# Nanobody replacements against a YdhG-like protein

The starting design is a nanobody (VHH) that sits across loops and strands of its target, a YdhG-like domain-containing protein from Cytophagales.

Target sequence: MKATPNQKSDHVTSLLADNLEKSLYIKAEEIRQWLLDTPGISEAVKYKIPFYDFHGPLIYFNPQKDHLIIGFTKGTRIEDPFGLLIGDQKQIRHFMLDDIVDFRETLPFYIDEAIRINKILKK

Starting design: EVQLVESGGGLVQPGGSLRLSCVGSGRTDDIAFYGWYRQAPGQEPEFLARINDDGKIFYADSVKGRFTISRDLAKSTVYLQMDYLKPEDTAVYYCNAVLNSEYRFAWGQGTQVTVSS

Here is the predicted structure of the unmutated complex.
């Protein structure tokens, strides 16, 4: 399976570029590429923010000027071995990212778990 | 809102110890976790330690066994005890907190630690 160039939404690109400071935009694009490299993931703007689908709602980006909130739509089902998921909602949990917080050693685990959960739930 | 103030940095010889303090004020009851990070000149910031509101503690492998995070809830203070310090530990050390209901960060101003022979 191969990602195609036309999976990347210009609307998502503009939204991220317009709403994040440059250094954080670069990090957001790195994370976005991780998601889009996974076969079957698609992106679209919903509720004025980027959403990612994989067998249903998966992840969303909620950009703030100086930080990025990454929402896991089924976050309560994810084991949190690093203690980095926050929130008190029934299903959604959030990963908080700014210019200082490291994500490369932790966030891929949460993304992989979200993907696994959506595969399981679609059966 | 939460404000955080670090203290305890300074100059120390290799093999020495320092204890950093991070005093929180304001809505400290909304904190999901406190963390310690450091940033050396020209380097990316590095996670060191975290303590969650349930008391669970996490360490980066680079400091495990040498650094100890602890807290005093009555004083709204988090500590980082740093032992067996090495020149590569030289950095500005930052305390942070993540606010659970506000989905915001609070960061201190940083405290310089210099390990030099």
């Amino acid at each position: 399976m191969k990602a195609t160039p036309n999976q990347k939404s210009d609307h998502v690109t503009s939204l991220l570029a317009d709403n994040l400071e440059k250094s954080l935009y670069i990090k957001a694009e790195e994370i976005r590429q991780w998601l889009l490299d996974t076969p079957g993931i698609s992106e679209a703007v919903k509720y004025k923010i980027p959403f990612y689908d994989f067998h249903g709602p998966l992840i969303y980006f909620n950009p703030q000027k100086d930080h990025l909130i990454i929402g896991f739509t089924k976050g309560t089902r994810i084991e949190d071995p690093f203690g980095l998921l926050i929130g008190d909602q029934k299903q959604i949990r959030h990963f908080m990212l700014d210019d200082i917080v490291d994500f490369r050693e932790t966030l891929p685990f949460y993304i992989d778990e979200a993907i696994r959960i959506n595969k399981i739930l679609k059966k | 809102e939460v404000q955080l103030v670090e203290s305890g940095g300074g100059l120390v010889q290799p093999g020495g110890s320092l204890r950093l303090s991070c005093v929180g004020s304001g809505r400290t009851d909304d904190i999901a976790f406190y963390g310690w990070y450091r940033q050396a000149p020209g380097q990316e910031p590095e996670f060191l330690a975290r303590i969650n509101d349930d008391g669970k503690i996490f360490y980066a492998d680079s400091v495990k066994g040498r650094f100890t995070i602890s807290r005093d809830l009555a004083k709204s203070t988090v500590y980082l005890q740093m032992d067996y310090l090495k020149p590569e530990d030289t950095a500005v050390y930052y305390c942070n907190a993540v606010l659970n209901s506000e989905y915001r960060f609070a960061w201190g101003q940083g405290t310089q630690v210099t390990v030099s022979s």

Numbering runs sequentially along each chain rather than by an antibody scheme, and residues are the binder's unless marked as the target's. All structures and outcomes here come from computation, not experiment.

Phe33 in CDR1 and Arg50, Asn52 and Phe58 in CDR2 meet the target loop from Pro81 to Gly87. In CDR3, Val98 and Asn100 touch the same loop, while Tyr103 and Phe105 reach target His67 and Met96 on the strands. Framework residues Tyr37, Pro45 and Trp107 lie against target Ile100.

## F58M, N100M and F105L

Could you help me check whether the F58M, N100M, F105L variant binds better than the starting design?

Result: No, it is predicted to be a far poorer binder. Originally, Phe58 covers target Pro81 to Gly83, Asn100 hydrogen-bonds to the backbone of target Gly87, and Phe105 lies among target His67, Met96, Leu97, Asp98 and Val101. The variant cannot be placed reliably, and no single replacement can be blamed.

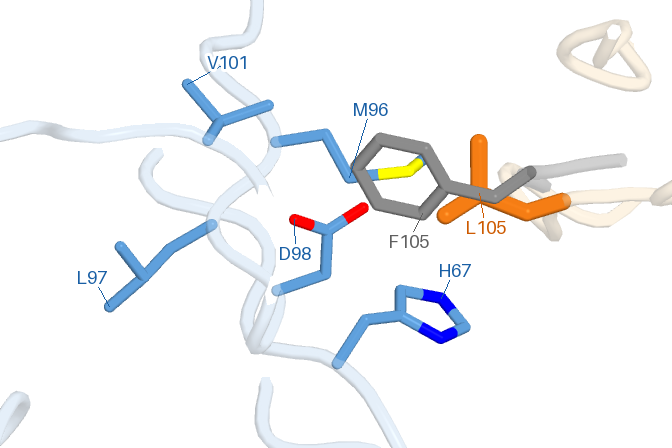
F105L with target His67, Met96, Leu97, Asp98 and Val101, showing the old side chain in gray, the new in orange and the target's residues in blue. Here and below, any dashes link polar atoms that lie close in one sampled model; a bond that most other predictions lack is treated as absent in the text.

## R50E, V98I and Y103W

I'm thinking about R50E, V98I and Y103W. Worth it?

Result: Probably not; binding is predicted to fall sharply. Arg50 hydrogen-bonds to the backbone of target Phe82, while Val98 and Tyr103 share target Ile86. No clear binding position emerges afterward. Glutamate cannot donate arginine's hydrogen bond, and the two larger side chains may crowd each other.

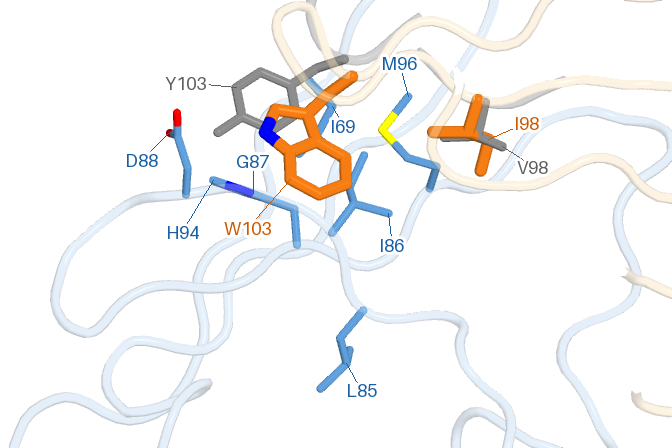
Y103W and V98I, overlaid on the earlier pose, near target Ile86, His94 and Met96.

## Y103V and R104S

What do Y103V and R104S do to affinity for the target?

Result: They greatly lower predicted affinity. Tyr103 rests against target Ile86, Gly87, His94 and Met96, whereas Arg104 only grazes target Met96. Valine may be too short for this site, but the new arrangement is uncertain and the serine could contribute.

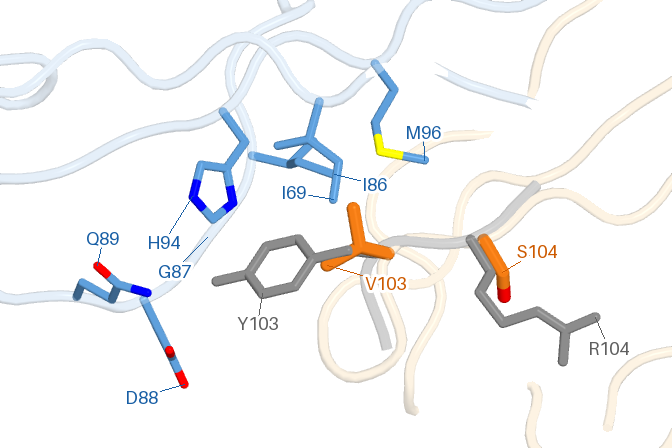
Y103V and R104S beside target Ile86, His94 and Met96.

## A32W

Does the A32W variant retain less affinity than the running best?

Result: Yes, it is predicted to retain far less. Ala32 in CDR1 just brushes target Ile86. With tryptophan the binder finds no convincing fit, suggesting too little room for a bulky ring.

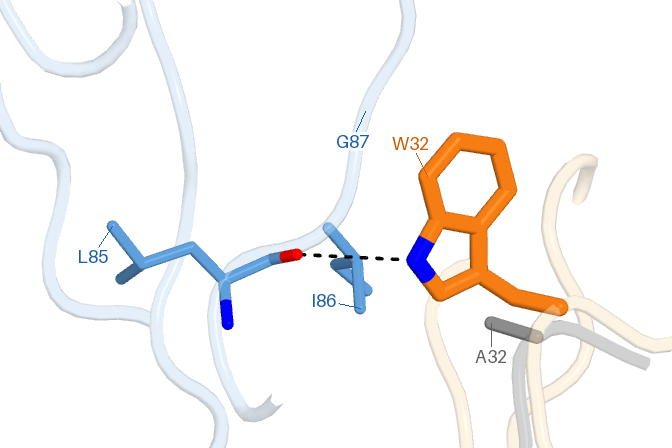
A32W beside target Leu85, Ile86 and Gly87.

## F33Y

Could you check whether the F33Y version is a better binder than the running best?

Result: Yes, it is predicted to be the better binder, and it becomes the running best. Both rings lie against target Leu84 and Ile86, so tyrosine preserves the hydrophobic packing. The contacts do not explain the gain.

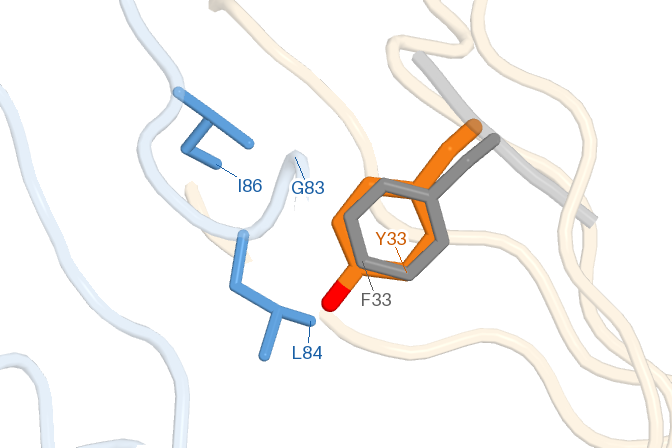
F33Y beside target Gly83, Leu84 and Ile86.

## A32G, N100D and F105L

Are A32G, N100D and F105L worth making?

Result: Probably not; a steep fall in binding is predicted. In the running best, Ala32 touches target Ile86, Asn100 bonds to the backbone of target Gly87, and Phe105 covers the patch around target Met96. The variant's placement is unresolved; lost packing or the loss of asparagine's hydrogen-bond donor could be responsible.

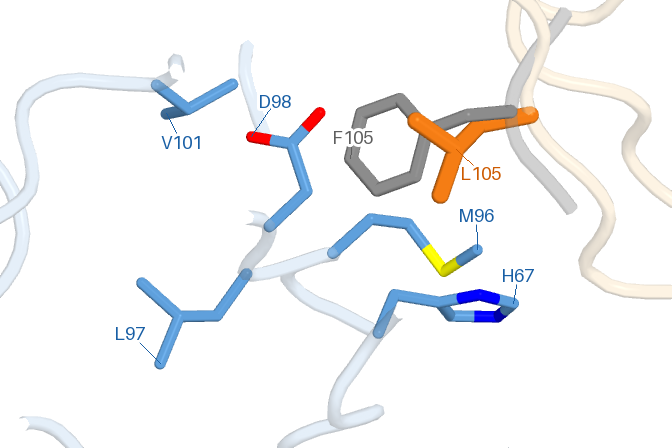
F105L among target His67, Met96 and Val101.

## F105M

What does F105M alone do to affinity?

Result: It lowers predicted affinity greatly. Phe105 spans target His67, Met96 to Asp98, and Val101, and methionine yields no dependable complex. In this design, the flat, rigid ring seems to provide support that a flexible chain does not.

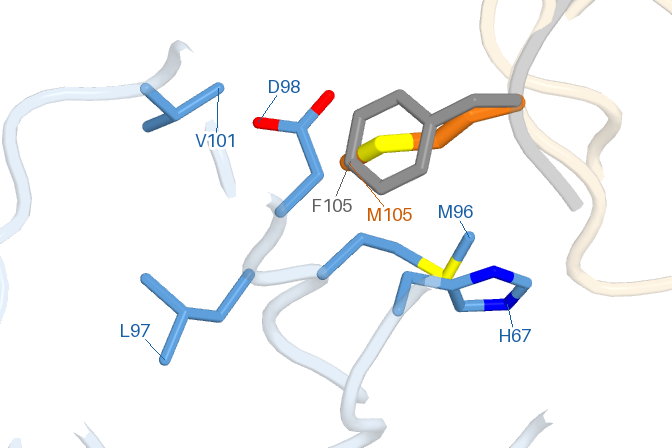
F105M among target His67, Met96, Asp98 and Val101.

## R50S, Y103S and R104F

Does the R50S, Y103S, R104F variant retain less affinity than the running best?

Result: Yes, far less, by prediction. Arg50 holds the backbone of target Phe82, Tyr103 now hydrogen-bonds to target Gln89, and Arg104 makes only glancing contact. Short serines probably cannot bridge those distances, though the new contacts are unknown.

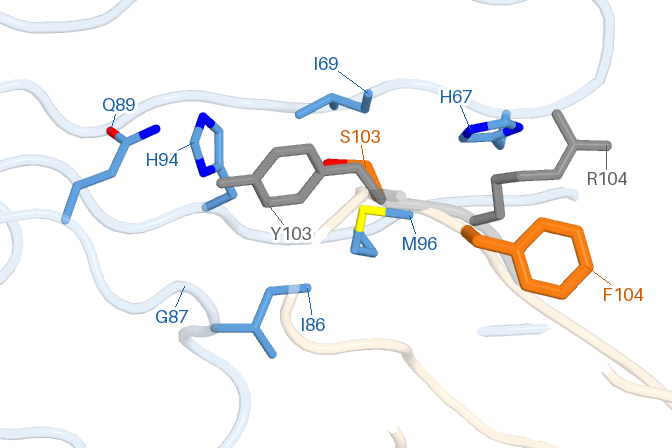
Y103S and R104F, overlaid on the earlier pose, near target His67, Gln89 and Met96.

## R50P, F58Y and F105L

Can you tell me whether R50P, F58Y and F105L make a better binder than the running best?

Result: No, a much poorer one is predicted. Arg50 and Phe58 both engage target Phe82, and Phe105 covers target Met96. No trustworthy arrangement remains. Proline removes arginine's hydrogen bond and may distort the binder's backbone, but its effect is not isolated.

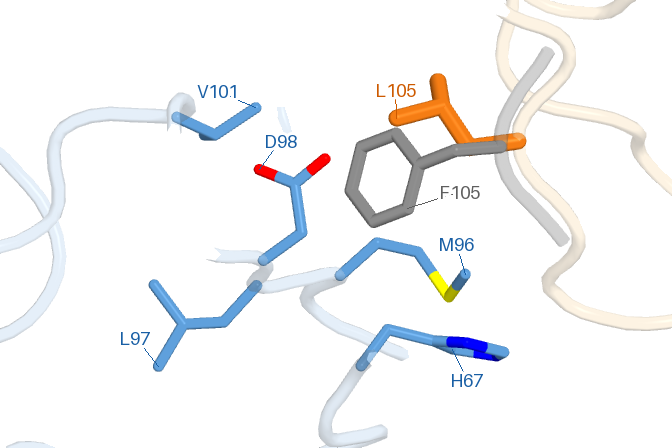
F105L, overlaid on the earlier pose, near target His67, Met96 and Val101.

## R104W and F105L

I'm considering R104W with F105L. Worth it?

Result: Probably not; binding is expected to drop steeply. Arg104 skims target His67 and Met96, while Phe105 sits firmly against both. The variant has no settled position. Every variant with Leu105 so far fares badly, though always alongside other replacements.

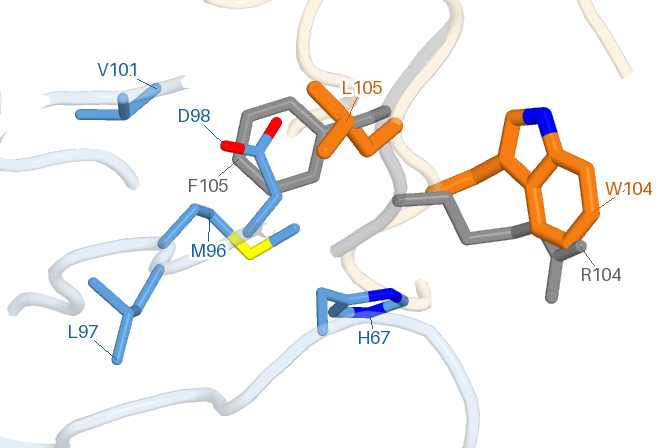
F105L and R104W near target His67, Met96 and Asp98.

## Y103F

What does Y103F do to affinity?

Result: It sharply lowers computed affinity. Tyr103 lies against target Ile69, Ile86, His94 and Met96 and hydrogen-bonds to target Gln89. Removing just its hydroxyl leaves the binder without a reliable fit, suggesting that a polar tip matters here.

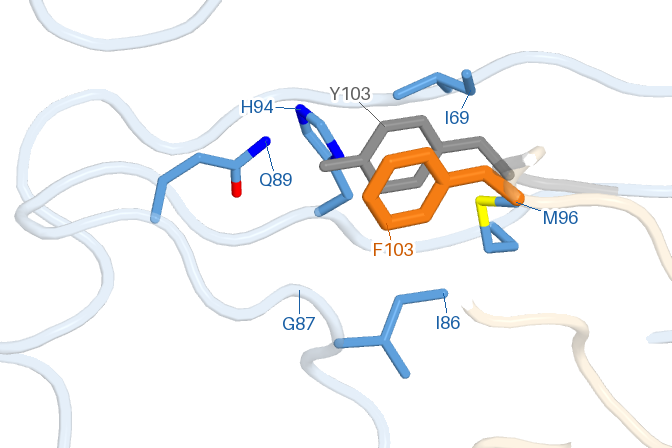
Y103F near target Ile69, Gln89 and His94.

## K56R and Y103E

Does the K56R, Y103E variant retain less affinity than the running best?

Result: No, it is predicted to hold more, and both replacements join F33Y in the running best. Lys56 has no steady partner, whereas Arg56 hydrogen-bonds to the backbone of target Asp80. Glu103 keeps the backbone bond to target His67 and contact with target Ile69, trading tyrosine's other contacts for a hydrogen bond to target His94. That fits a preference for a polar tip, although either replacement could supply the gain.

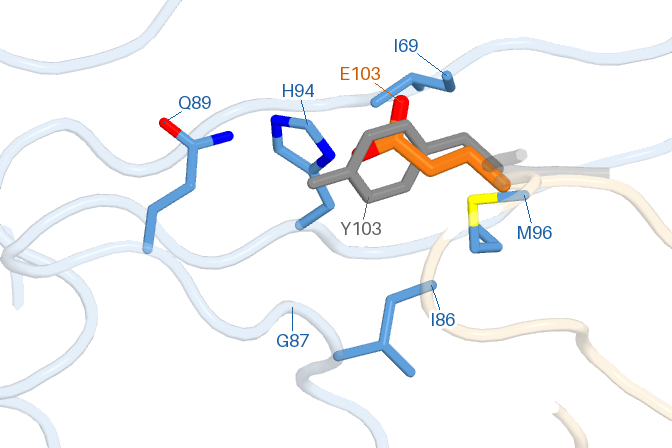
Y103E near target Ile69, Gln89 and His94.

## F105M alongside Arg56 and Glu103

Would you check whether F105M makes a better binder than this running best?

Result: No, it is predicted to be a poorer binder. The binder sits differently, and Met105 only grazes target Glu79, away from the patch around target Met96 that Phe105 covers. The ring appears to help orient this design.

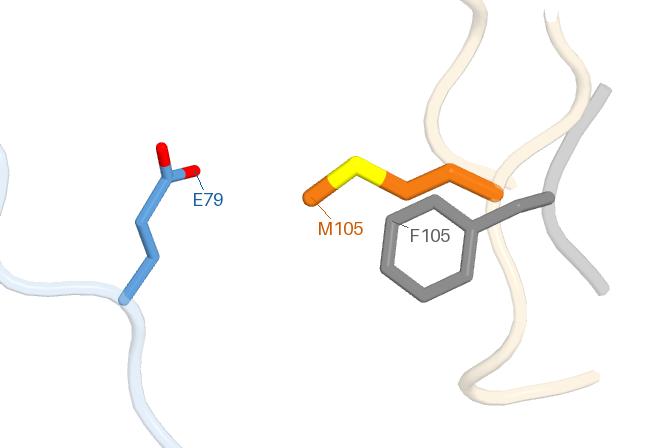
F105M near target Glu79, with the old binder overlaid on the new pose.

## Y33F, R50L and N100D

Would Y33F, R50L and N100D be worthwhile?

Result: Probably not; a large loss of binding is predicted. Tyr33, against target Leu84 and Ile86, reverts to the less favored ring. Leucine and aspartate cannot donate the side-chain hydrogen bonds that Arg50 and Asn100 likely give target Phe82 and Gly87. Any of these may explain why no credible complex emerges.

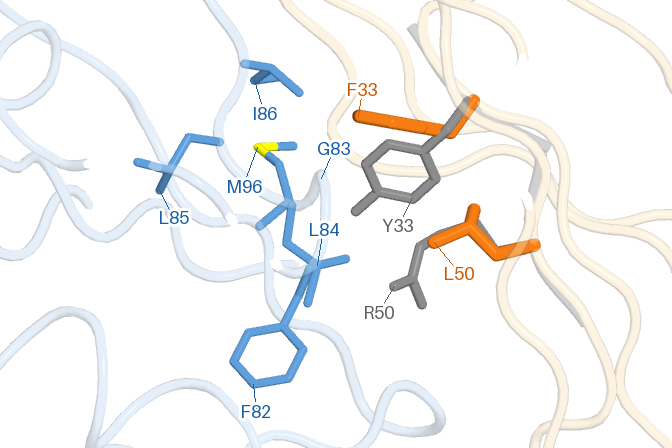
Y33F and R50L, overlaid on the earlier pose, near target Phe82, Leu84 and Ile86.

## R56T, N100W and R104G

How do R56T, N100W and R104G affect affinity?

Result: They lower modelled affinity greatly. Arg56 and Asn100 bond to the target backbone at Asp80 and Gly87, while Arg104 touches the target only lightly. The new geometry is uncertain; lost bonds, tryptophan's bulk and a glycine-loosened CDR3 are all plausible causes.

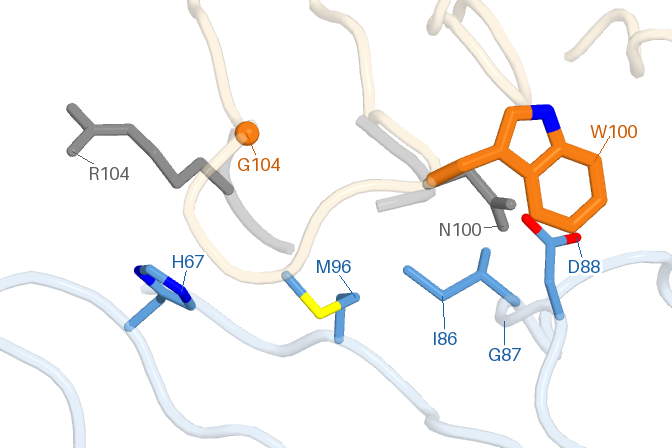
N100W and R104G, overlaid on the earlier pose, near target His67, Gly87 and Met96.

## N52S and F105M

Does the N52S, F105M variant retain less affinity than the running best?

Result: Yes, it is expected to retain much less. Asn52 hydrogen-bonds to the backbone of target Gly83, and Phe105 covers target Met96. The variant cannot be positioned with confidence. Since F105M alone costs less, the shorter serine may add to the damage by missing that bond.

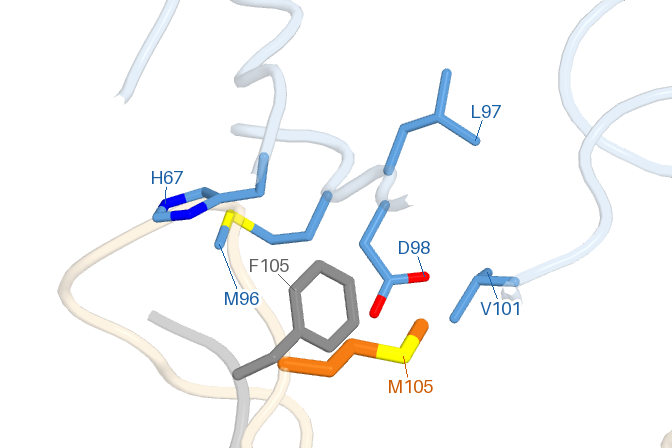
F105M, overlaid on the earlier pose, near target His67, Met96 and Val101.

## N52K, S101R and F105M

Could you help me judge whether the N52K, S101R, F105M version binds better than the running best?

Result: Yes, it is predicted to bind better, and all three replacements are carried forward. Lys52 still touches target Gly83, but exchanges asparagine's bond there for a salt bridge with target Asp80 and a hydrogen bond to the backbone of target Leu85. Arg101 brushes target Ile86 and Met96, where Ser101 has no steady contact. Met105 keeps the packing against target Met96, Asp98 and Val101, but not His67 or Leu97.

CDR3 also rearranges. Glu102 takes over Glu103's contacts with target His67, Ile69 and His94 and adds a hydrogen bond to target Asn62, while Arg104 forms a salt bridge with target Asp66. Because F105M alone is harmful, the gain presumably depends on Lys52, Arg101 or both.

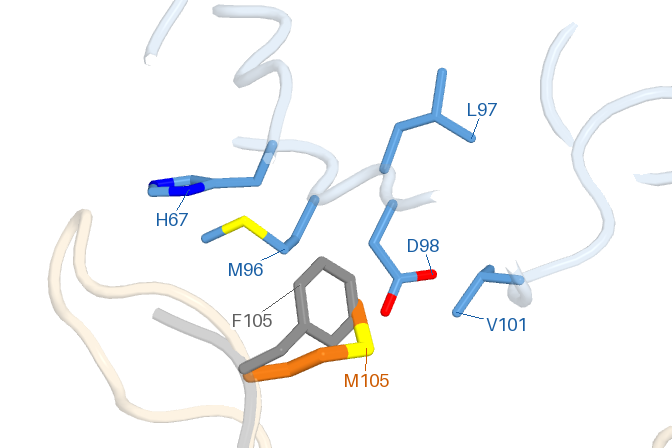
F105M among target His67, Met96, Asp98 and Val101.

## F58A, E103D and R104V

I'm weighing F58A, E103D and R104V. Worth it?

Result: Probably not; binding is predicted to fall a long way. Glu103 now hardly meets the target, but Phe58 covers target Pro81 to Gly83 and Arg104 pairs with target Asp66. Losing the ring and the charge may be why no definite fit appears.

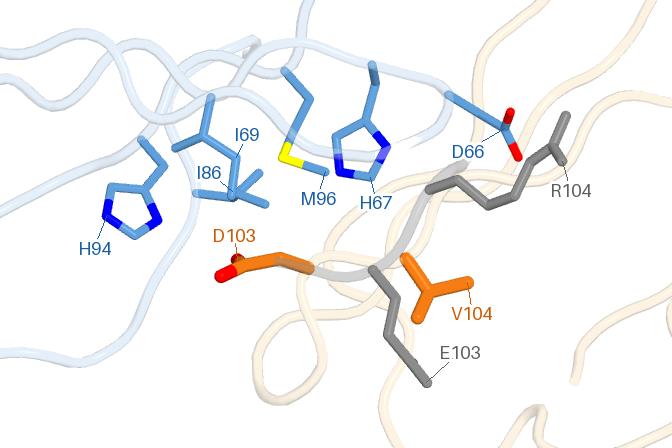
E103D and R104V near target Asp66, His67 and Met96.

## R50K, R101K and E103D

What do R50K, R101K and E103D do to affinity?

Result: They lower predicted affinity sharply, despite preserving every charge. Arg101 and Glu103 make only light contact, whereas Arg50 bonds to the backbone of target Phe82 and lies along target Gly83 and Leu84. Losing its flat guanidinium group is a plausible cause, though the variant's contacts cannot be established.

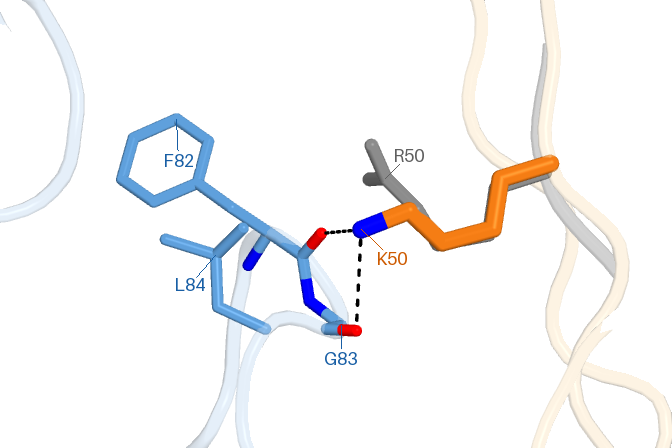
R50K beside target Phe82, Gly83 and Leu84.

## What does this target want from a binder?

The overall best design carries F33Y, N52K, K56R, S101R, Y103E and F105M, and is predicted to bind far better than the start.

Final design: EVQLVESGGGLVQPGGSLRLSCVGSGRTDDIAYYGWYRQAPGQEPEFLARIKDDGRIFYADSVKGRFTISRDLAKSTVYLQMDYLKPEDTAVYYCNAVLNREERMAWGQGTQVTVSS

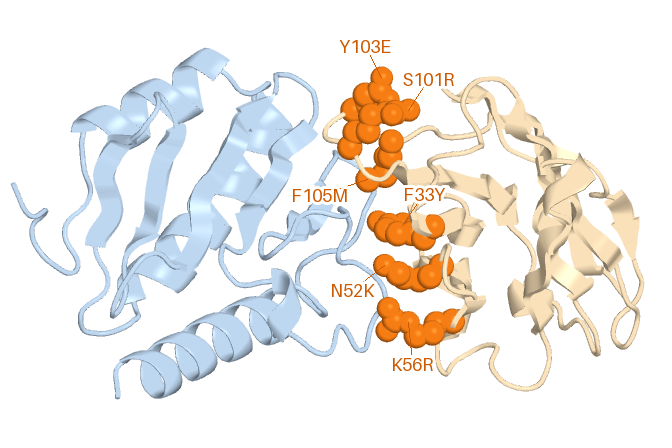
The whole final complex, with the target pale blue, the binder pale orange and side chains that differ from the start as orange spheres.

Along the target loop from Asp80 to Gly87, the predictions favor aromatic packing from Tyr33 and Phe58, a small Ala32, and side chains that hydrogen-bond to the backbone: Arg50, Lys52 and Asn100. Positive charges on Lys52 and Arg104 complement target Asp80 and Asp66.

Near target His94, they favor a polar-tipped CDR3 side chain, finally supplied by Glu102. Target Met96, Ile100 and Val101 take hydrophobic cover from the binder's Val98, Met105, Pro45 and Trp107. At binder position 105, methionine is favored only together with N52K and S101R; otherwise phenylalanine fares better.

The predictions argue against tryptophan at binder position 32 and against stripping the hydroxyl from Tyr103. Replacing Arg50, Phe58, Asn100 or Arg104, or introducing Leu105, also looks best avoided, although that evidence comes only from combined replacements.